The starting design is an antibody Fv that sits against two helical stretches, and the loop between them, of a KTSC domain-containing protein from Pseudomonadota.

Target sequence: MPSTSIREARYDPDTRILSVWFRASGLRYDYDDVPPEIYAAYKSAFSKGRFFNAFIRDHYKYRRHR

Starting design: VH: QVQLVQSGAEVKKPGSSVKVSCKASGGTPILYLDSWVRQAPGQGLEYLGWILTAAGKTKYNEKFKGRVTITADKSTSTAYMELSSLRSEDTAVYYCARFDFDVQNLYFTTVYWGQGTMVTVSS VL: DVVMTQSPLSLPVTLGQPASISCRSSQSVLDDDGLNQEYWFQQRPGQSPRRLIYKVSNRDSGVPDRFSGSGSGTDFTLKISRVEAEDVGVYYCMQFSLKHQTFGQGTKLEIK

Here is the predicted structure of the unmutated complex.
Amino acid sequence: MPSTSIREARYDPDTRILSVWFRASGLRYDYDDVPPEIYAAYKSAFSKGRFFNAFIRDHYKYRRHR
Amino acid sequence: QVQLVQSGAEVKKPGSSVKVSCKASGGTPILYLDSWVRQAPGQGLEYLGWILTAAGKTKYNEKFKGRVTITADKSTSTAYMELSSLRSEDTAVYYCARFDFDVQNLYFTTVYWGQGTMVTVSS
Amino acid sequence: DVVMTQSPLSLPVTLGQPASISCRSSQSVLDDDGLNQEYWFQQRPGQSPRRLIYKVSNRDSGVPDRFSGSGSGTDFTLKISRVEAEDVGVYYCMQFSLKHQTFGQGTKLEIK
Repeated sequence: MPSTSIREARYDPDTRILSVWFRASGLRYDYDDVPPEIYAAYKSAFSKGRFFNAFIRDHYKYRRHR
Repeated sequence: QVQLVQSGAEVKKPGSSVKVSCKASGGTPILYLDSWVRQAPGQGLEYLGWILTAAGKTKYNEKFKGRVTITADKSTSTAYMELSSLRSEDTAVYYCARFDFDVQNLYFTTVYWGQGTMVTVSS
Repeated sequence: DVVMTQSPLSLPVTLGQPASISCRSSQSVLDDDGLNQEYWFQQRPGQSPRRLIYKVSNRDSGVPDRFSGSGSGTDFTLKISRVEAEDVGVYYCMQFSLKHQTFGQGTKLEIK
């Protein structure tokens, strides 16, 4: 799976929403019900894009932020 | 350094269910999959499914979809596999296997295996 | 689904001679979700499987250097440079990722 270029990610532990801004599109997507352990692993990964593609992109409901 | 200890052998009648446990000790990996594999007598290894305990996510081999349920209890470090609607062809040794994950380098580093649980399904 | 095909399925070998086991996947194992891995497992008689090789060519801890793995794309090979009596057992290749988990049929290695 090709690496995804992420400009920024923010996580709210109270809502468990992970917000991701993609570099190519500039768009923000919000991912629901992301466990804190998954975010912690994401932050420690050397390739955030590859981690995102493997463990986040297709594993949680999401919406584009308007 | 992780050890996986499974529940004991079971003899079951067709149509019943079996639930096999797999308790982990020794290490506490940050991210891992607890997986289930079976081996019928004289046959090869067959994958049943996995649970990513940190996320509560599961995936099942479609051959067993609807009959297999994999769960985990973080507080006891124990994973479970339940196979329902048992048939004689489900007679096998059932293994749990833990795939540890290196989150920094994005690969599965080590695989630990349980000792196996013989499940015999006979009329 | 991914199918892993091993050859040969039966491998009688004289002690001290080399052995080679082939494994072919029906789909590329290079990258499915970034985590696709090709493994080799050994199962000695009466024992649980044990991993020998991960990431195509890396030996697990405690695996003798007479074992080597190689390959790319869909074709993979396990070699034993000099077979010893303790090598008797069944060898499985495996493709593992979050999306695909498939064993080959197994290759039974016997000393003749």

HC and LC mark the binder's heavy and light chains, and numbering is sequential along each chain. HC Leu31, Leu52 and Phe101 and LC Leu35 and Leu98 gather around target Phe55. The third HC loop reaches target Phe46, while HC Lys74, in the framework, forms a salt bridge with target Glu37. All structures and outcomes here are computed predictions, and real binding may differ. Each step mutates the incumbent, the best design so far.

HC Phe101 touches target Phe55, and the backbone of LC Gly34 hydrogen-bonds to target Arg50. What follows from HC F101P with LC G34Q?

The predicted effect is negative, so the starting design stays. HC Pro101 has no lasting target contact, and LC Gln34 only grazes target Asn53 and Arg57. Losing the aromatic contact is a plausible cost.

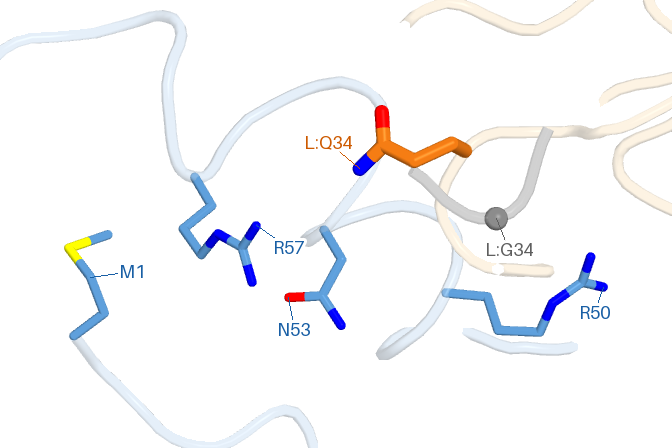
LC G34Q near target Arg50, Asn53 and Arg57, with the old residue gray, the new one orange and the target blue. These views use one predicted model apiece and draw its polar contacts as dashes; the text follows the consensus of the predictions, so the two can differ.

HC Leu106 lies against target Arg50 and Phe51, and LC Leu98 against target Phe55. How do HC L106I and LC L98Y fare?

Their predicted effect is strongly negative, and both are dropped. The binder cannot be placed reliably, so new contacts are unknown. Isoleucine's branch near the backbone or tyrosine's bulk may spoil the fit.

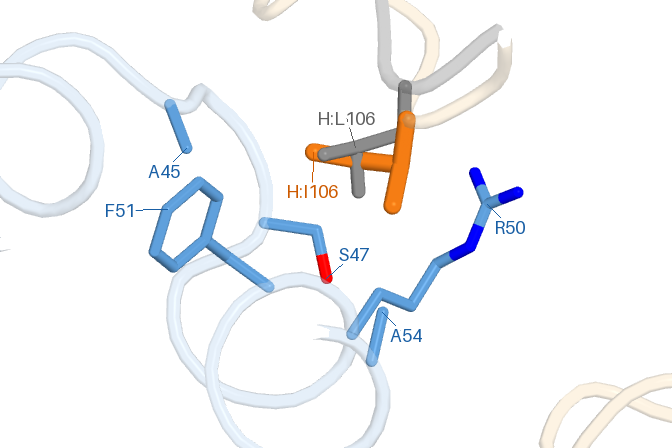
HC L106I beside target Arg50 and Phe51.

HC Leu31 meets target Ala41, Phe51 and Phe55, while HC Ala54 and Ala55 touch target Glu37 and Ile38, respectively. What do HC L31M, A54M and A55T do?

This step has a strongly negative predicted effect and is discarded. No dependable binding arrangement emerges. Enlarging both alanines may crowd the target helix, though HC Met31 could also contribute.

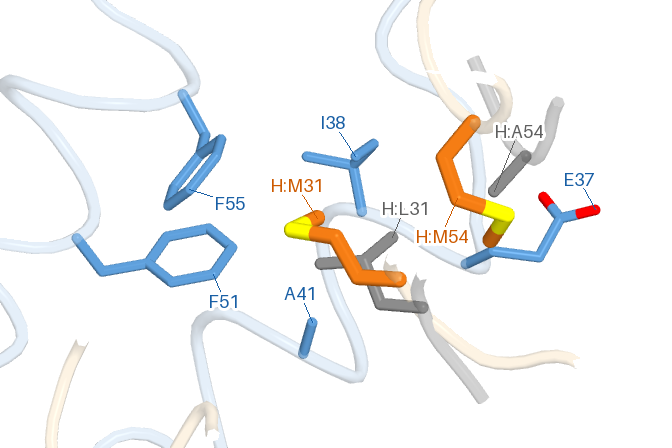
HC L31M and A54M with target Glu37, Ile38, Ala41, Phe51 and Phe55.

With HC Leu106 against target Arg50 and Phe51, and LC Gly34 bonded to that arginine, what comes of HC L106M and LC G34D?

The predicted effect is positive, and both mutations enter the incumbent. HC Met106 keeps the same partners, but LC Asp34 holds none, and target Phe46 loses a backbone bond with HC Gln104 and contact with HC Asn105. The contacts do not explain the gain; flexible methionine may simply fit better.

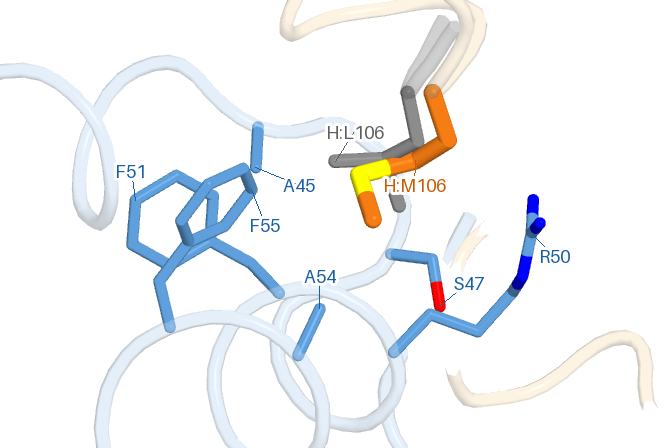
HC L106M among target Ala45, Ser47, Arg50 and Phe51.

HC Leu31 contacts target Ala41, Phe51 and Phe55, HC Gln104 target Phe46, and HC Met106 target Arg50 and Phe51. What if all turn aromatic through HC L31F, Q104F and M106W?

The incumbent holds, as the predicted effect is negative. The rings keep those partners, with HC Phe31 adding target Ile38 and HC Trp106 adding target Ala54 and Phe55. LC Leu35 loses those last two, suggesting that tryptophan displaces a useful neighbor.

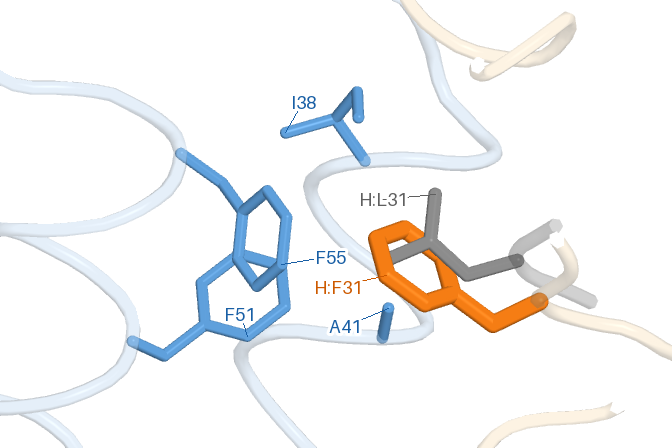
HC L31F with target Ile38, Ala41, Phe51 and Phe55.

HC Ile30 touches target Ala41, LC Leu35 target Ala54 and Phe55, and LC Leu98 target Phe55. Where do HC I30L, LC L35F and LC L98F lead?

They lead to a negative predicted effect and are set aside. HC Leu30 adds target Glu37 and Ala40, and LC Phe98 keeps its partner, but LC Phe35 loses target Phe55. HC Lys57 also loses its hydrogen bond to target His59. The rings may fit this patch less well than leucines.

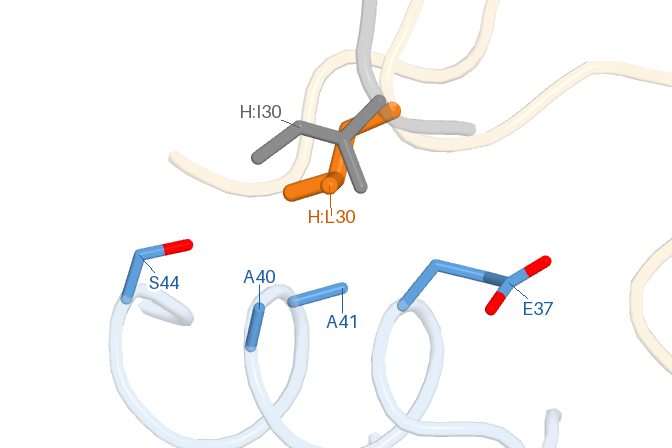
HC I30L beside target Glu37, Ala40 and Ala41.

Both HC Leu52 and LC Leu98 rest on target Phe55. What happens with HC L52I and LC L98P?

The effect is predicted to be negative, and neither is kept. HC Ile52 still reaches the ring, whereas LC Pro98 does not, probably leaving it less well covered.

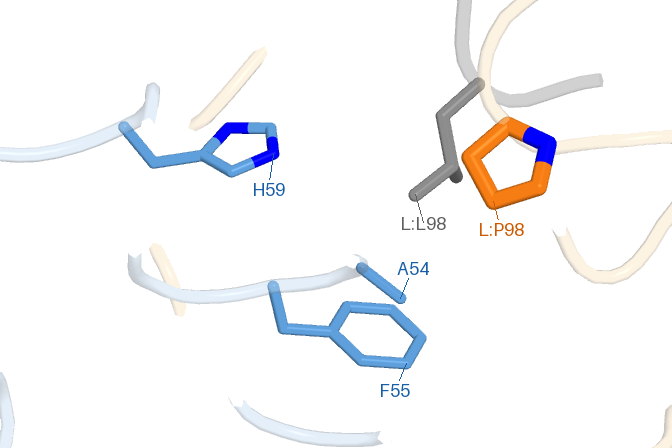
LC L98P near target Ala54, Phe55 and His59.

HC Phe101 and LC Leu35 also flank target Phe55, the leucine touching target Ala54 too. How does the design respond to HC F101Y and LC L35I?

A strongly negative predicted effect rules the pair out. HC Tyr101 stays on the ring, but LC Ile35 loses hold of the target. Leucine's shape may matter here, although tyrosine's added hydroxyl could also be costly in a nonpolar site.

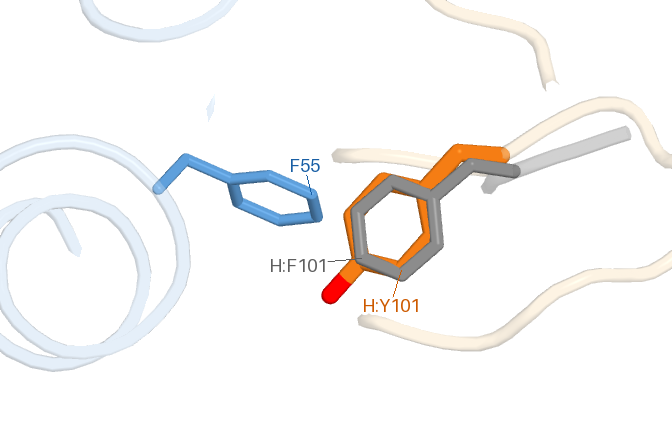
HC F101Y beside target Phe55.

HC Lys57 lies along target His59 and Tyr60 and hydrogen-bonds to the histidine's backbone; LC Gln37 has no regular target partner. What do HC K57R and LC Q37D bring?

They bring a positive predicted effect and are carried forward. HC Arg57 touches and hydrogen-bonds to target His59. LC Asp37 stays off the target, but LC Asp32 gains a salt bridge with target Arg50. Either polar interaction could account for the gain.

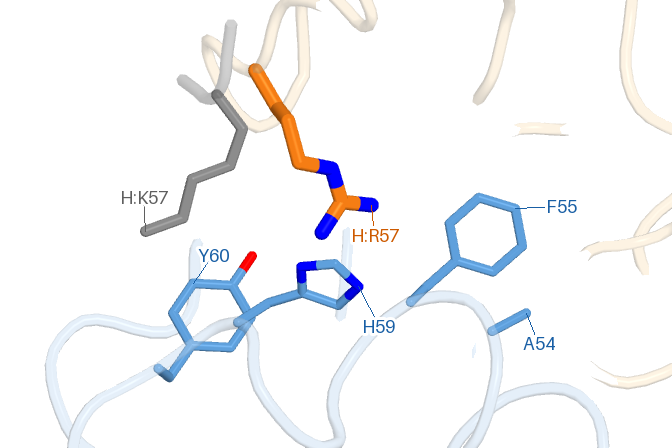
HC K57R with target His59 and Tyr60.

HC Val103 now contacts target Ala41, Ser44, Ala45 and Phe51, while LC His100 has no consistent contact. What results from HC V103P and LC H100S?

The predicted effect is about neutral, leaving the incumbent in place. HC Pro103 gives up target Phe51 and gains a backbone hydrogen bond with target Phe46, perhaps an even trade. LC Ser100 remains unengaged.

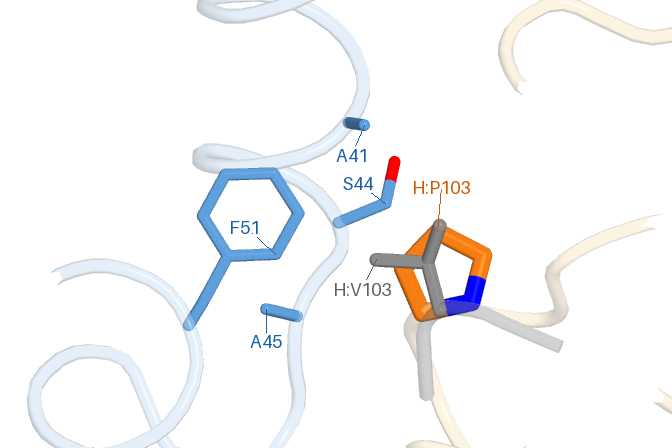
HC V103P with target Ala41, Ser44, Ala45 and Phe51.

HC Thr53 makes no stable target contact, and LC Asp32 pairs with target Arg50. What about HC T53S with LC D32S?

Here the predicted effect is negative, and the step is rejected. HC Ser53 also finds no partner, and LC Ser32 merely brushes the arginine. The lost charge pairing is the likeliest cause.

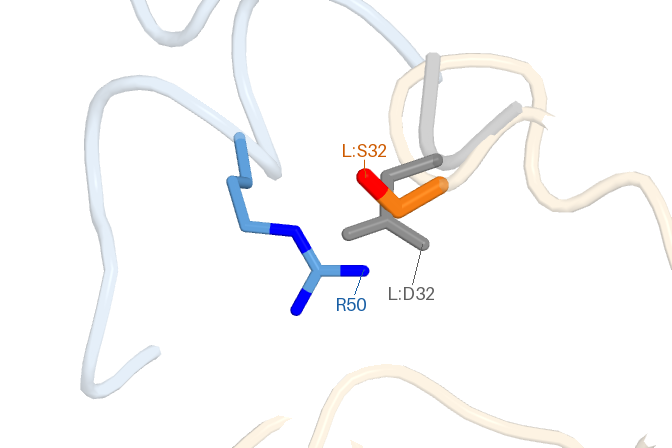
LC D32S beside target Arg50.

HC Asp34 has no settled target contact, HC Val103 meets target Ala41, Ser44, Ala45 and Phe51, and LC Asp32 bridges to target Arg50. How do HC D34I, HC V103P and LC D32T compare?

With a roughly neutral predicted effect, they are not adopted. HC Ile34 stays off the target, and HC Pro103 again bonds to target Phe46. LC Thr32 replaces the salt bridge with a backbone hydrogen bond. New contacts, including HC Met106 with target Ala45, may offset the missing charge.

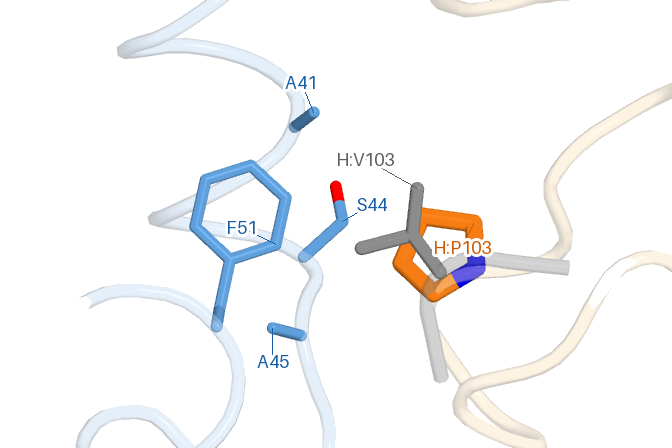
HC V103P near target Ala41, Ser44, Ala45 and Phe51.

HC Ala55 sits against target Ile38, and LC Asp33 skims target Asn53, Ala54 and Arg57. What is expected of HC A55R and LC D33T?

The predicted effect is strongly negative, so the incumbent stands. HC Arg55 only grazes target Pro35, LC Thr33 meets target Met1, and HC Ala54 loses target Glu37. Arginine may be too large for this close approach.

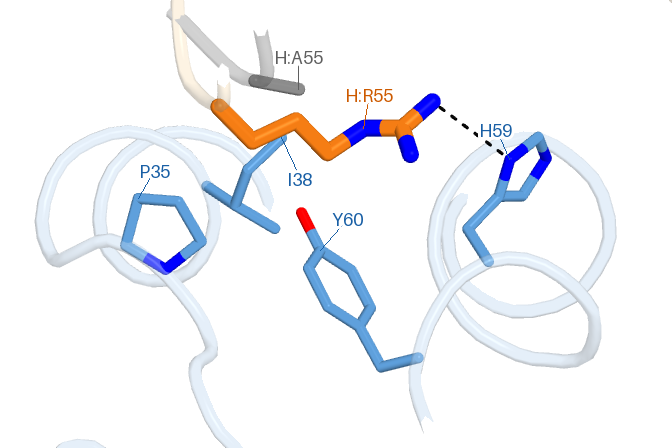
HC A55R with target Pro35, Ile38, His59 and Tyr60.

HC Leu31 and Val103 share target Ala41 and Phe51, and the leucine also touches target Phe55. How does HC L31I with V103P turn out?

The pair is dropped for a strongly negative predicted effect. HC Ile31 adds target Ile38 and HC Pro103 bonds to target Phe46, but HC Ala54 loses target Glu37 and LC Asp32 its salt bridge. Since proline is tolerated in earlier steps, isoleucine is the likelier cause, perhaps by shifting the binder.

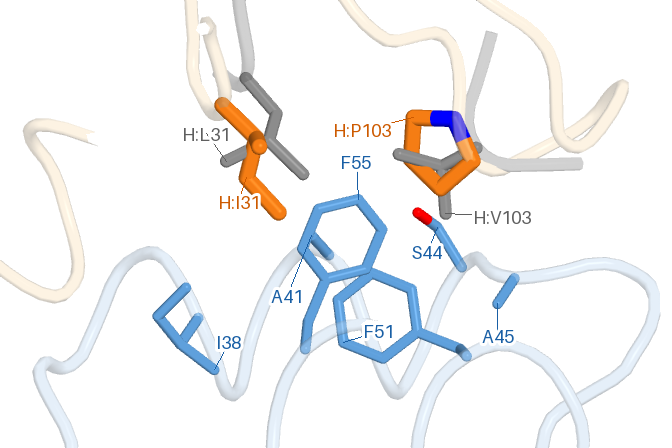
HC V103P and L31I around target Ile38, Ala41, Phe51 and Phe55.

HC Asp34 lacks a target partner, HC Ala55 touches target Ile38, and HC Val103 meets target Ala41, Ser44, Ala45 and Phe51. What do HC D34I, A55G and V103P yield?

Together they have a positive predicted effect and join the incumbent. HC Ile34 remains out of contact, HC Gly55 skims target Pro35, and HC Pro103 bonds to target Phe46. HC Leu31 and Ala54 now reach target Ile38, and HC Ile30 reaches target Ala40. Glycine may let the helix settle closer, though no variant tests it alone.

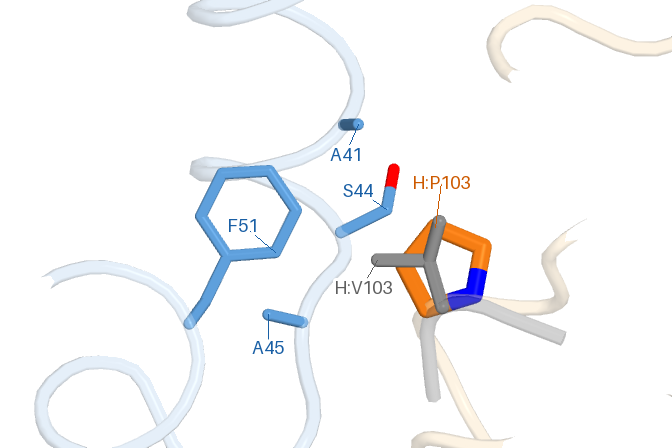
HC V103P beside target Ala41, Ser44, Ala45 and Phe51.

HC Leu52 touches target Phe55, HC Phe101 target Phe51 and Phe55, and LC Asp33, lightly, target Asn53, Ala54 and Arg57. What follows HC L52Y, HC F101L and LC D33R?

The effect is predicted to be strongly negative, and none is retained. HC Tyr52 adds target His59, HC Leu101 loses target Phe51, and LC Arg33 finds no partner. HC Ile30 and Ala54 also lose helix contacts, suggesting that the reshaped core seats differently.

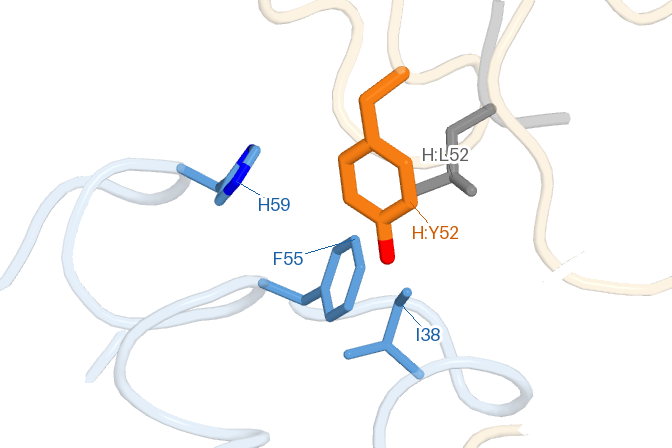
HC L52Y with target Ile38, Phe55 and His59.

Neither HC Tyr107 nor HC Thr110 keeps contact with the target. What do HC Y107A and T110K change?

Their predicted effect is positive, making this the new incumbent. Neither new residue engages the target, so contacts do not explain the result. An indirect effect on loop shape is possible.

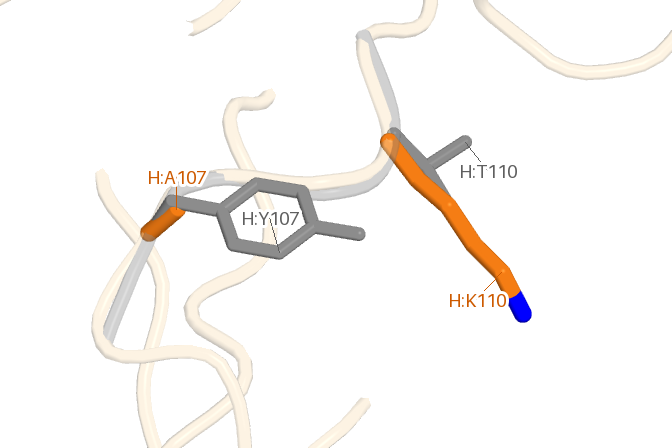
HC Y107A and T110K, with no target residue close enough to draw.

HC Ala54 rests against target Glu37 and Ile38, and LC Asp33 now just brushes target Pro2. How do HC A54K and LC D33W fare?

A strongly negative predicted effect leaves the incumbent unchanged. LC Trp33 contacts target Gly49, Arg50 and Asn53, but HC Lys54 hardly reaches target Glu37, and HC Lys74 loses its salt bridge there. HC Leu31 also loses target Ile38. Added bulk at either site may unseat the binder.

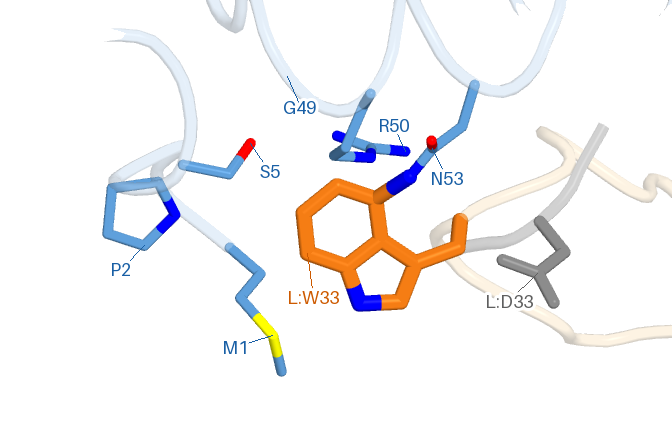
LC D33W near target Pro2, Gly49, Arg50 and Asn53.

The best design overall, predicted to be far better than the start, carries HC D34I, A55G, K57R, V103P, L106M, Y107A and T110K, with LC G34D and Q37D.

Final design: VH: QVQLVQSGAEVKKPGSSVKVSCKASGGTPILYLISWVRQAPGQGLEYLGWILTAGGRTKYNEKFKGRVTITADKSTSTAYMELSSLRSEDTAVYYCARFDFDPQNMAFTKVYWGQGTMVTVSS VL: DVVMTQSPLSLPVTLGQPASISCRSSQSVLDDDDLNDEYWFQQRPGQSPRRLIYKVSNRDSGVPDRFSGSGSGTDFTLKISRVEAEDVGVYYCMQFSLKHQTFGQGTKLEIK

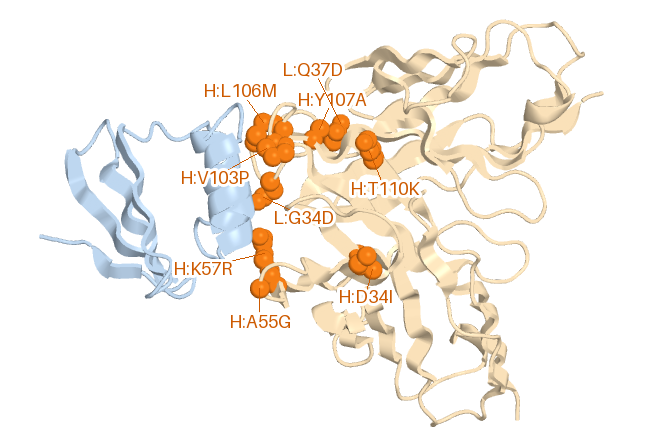
The final complex, with the target pale blue, the binder pale orange and side chains that differ from the start as orange spheres.

The predictions favor a closely fitted nonpolar surround for target Phe51 and Phe55: leucines at HC 31, HC 52, LC 35 and LC 98, phenylalanine at HC 101 and methionine at HC 106. They favor small residues at HC 54 and 55, near target Glu37 and Ile38, and accept proline at HC 103, whose backbone bonds to target Phe46. Around the rim, they pair HC Lys74 with target Glu37, LC Asp32 with target Arg50, and HC Arg57 with target His59.

Because the mutations come in groups, individual blame is uncertain. Still, the predictions argue against swapping core leucines for isoleucine or aromatic rings, enlarging HC 54 or 55, replacing LC Asp33, or removing the charge at LC 32 without compensation. They reward preserving the fit of the whole patch over adding contacts with larger side chains.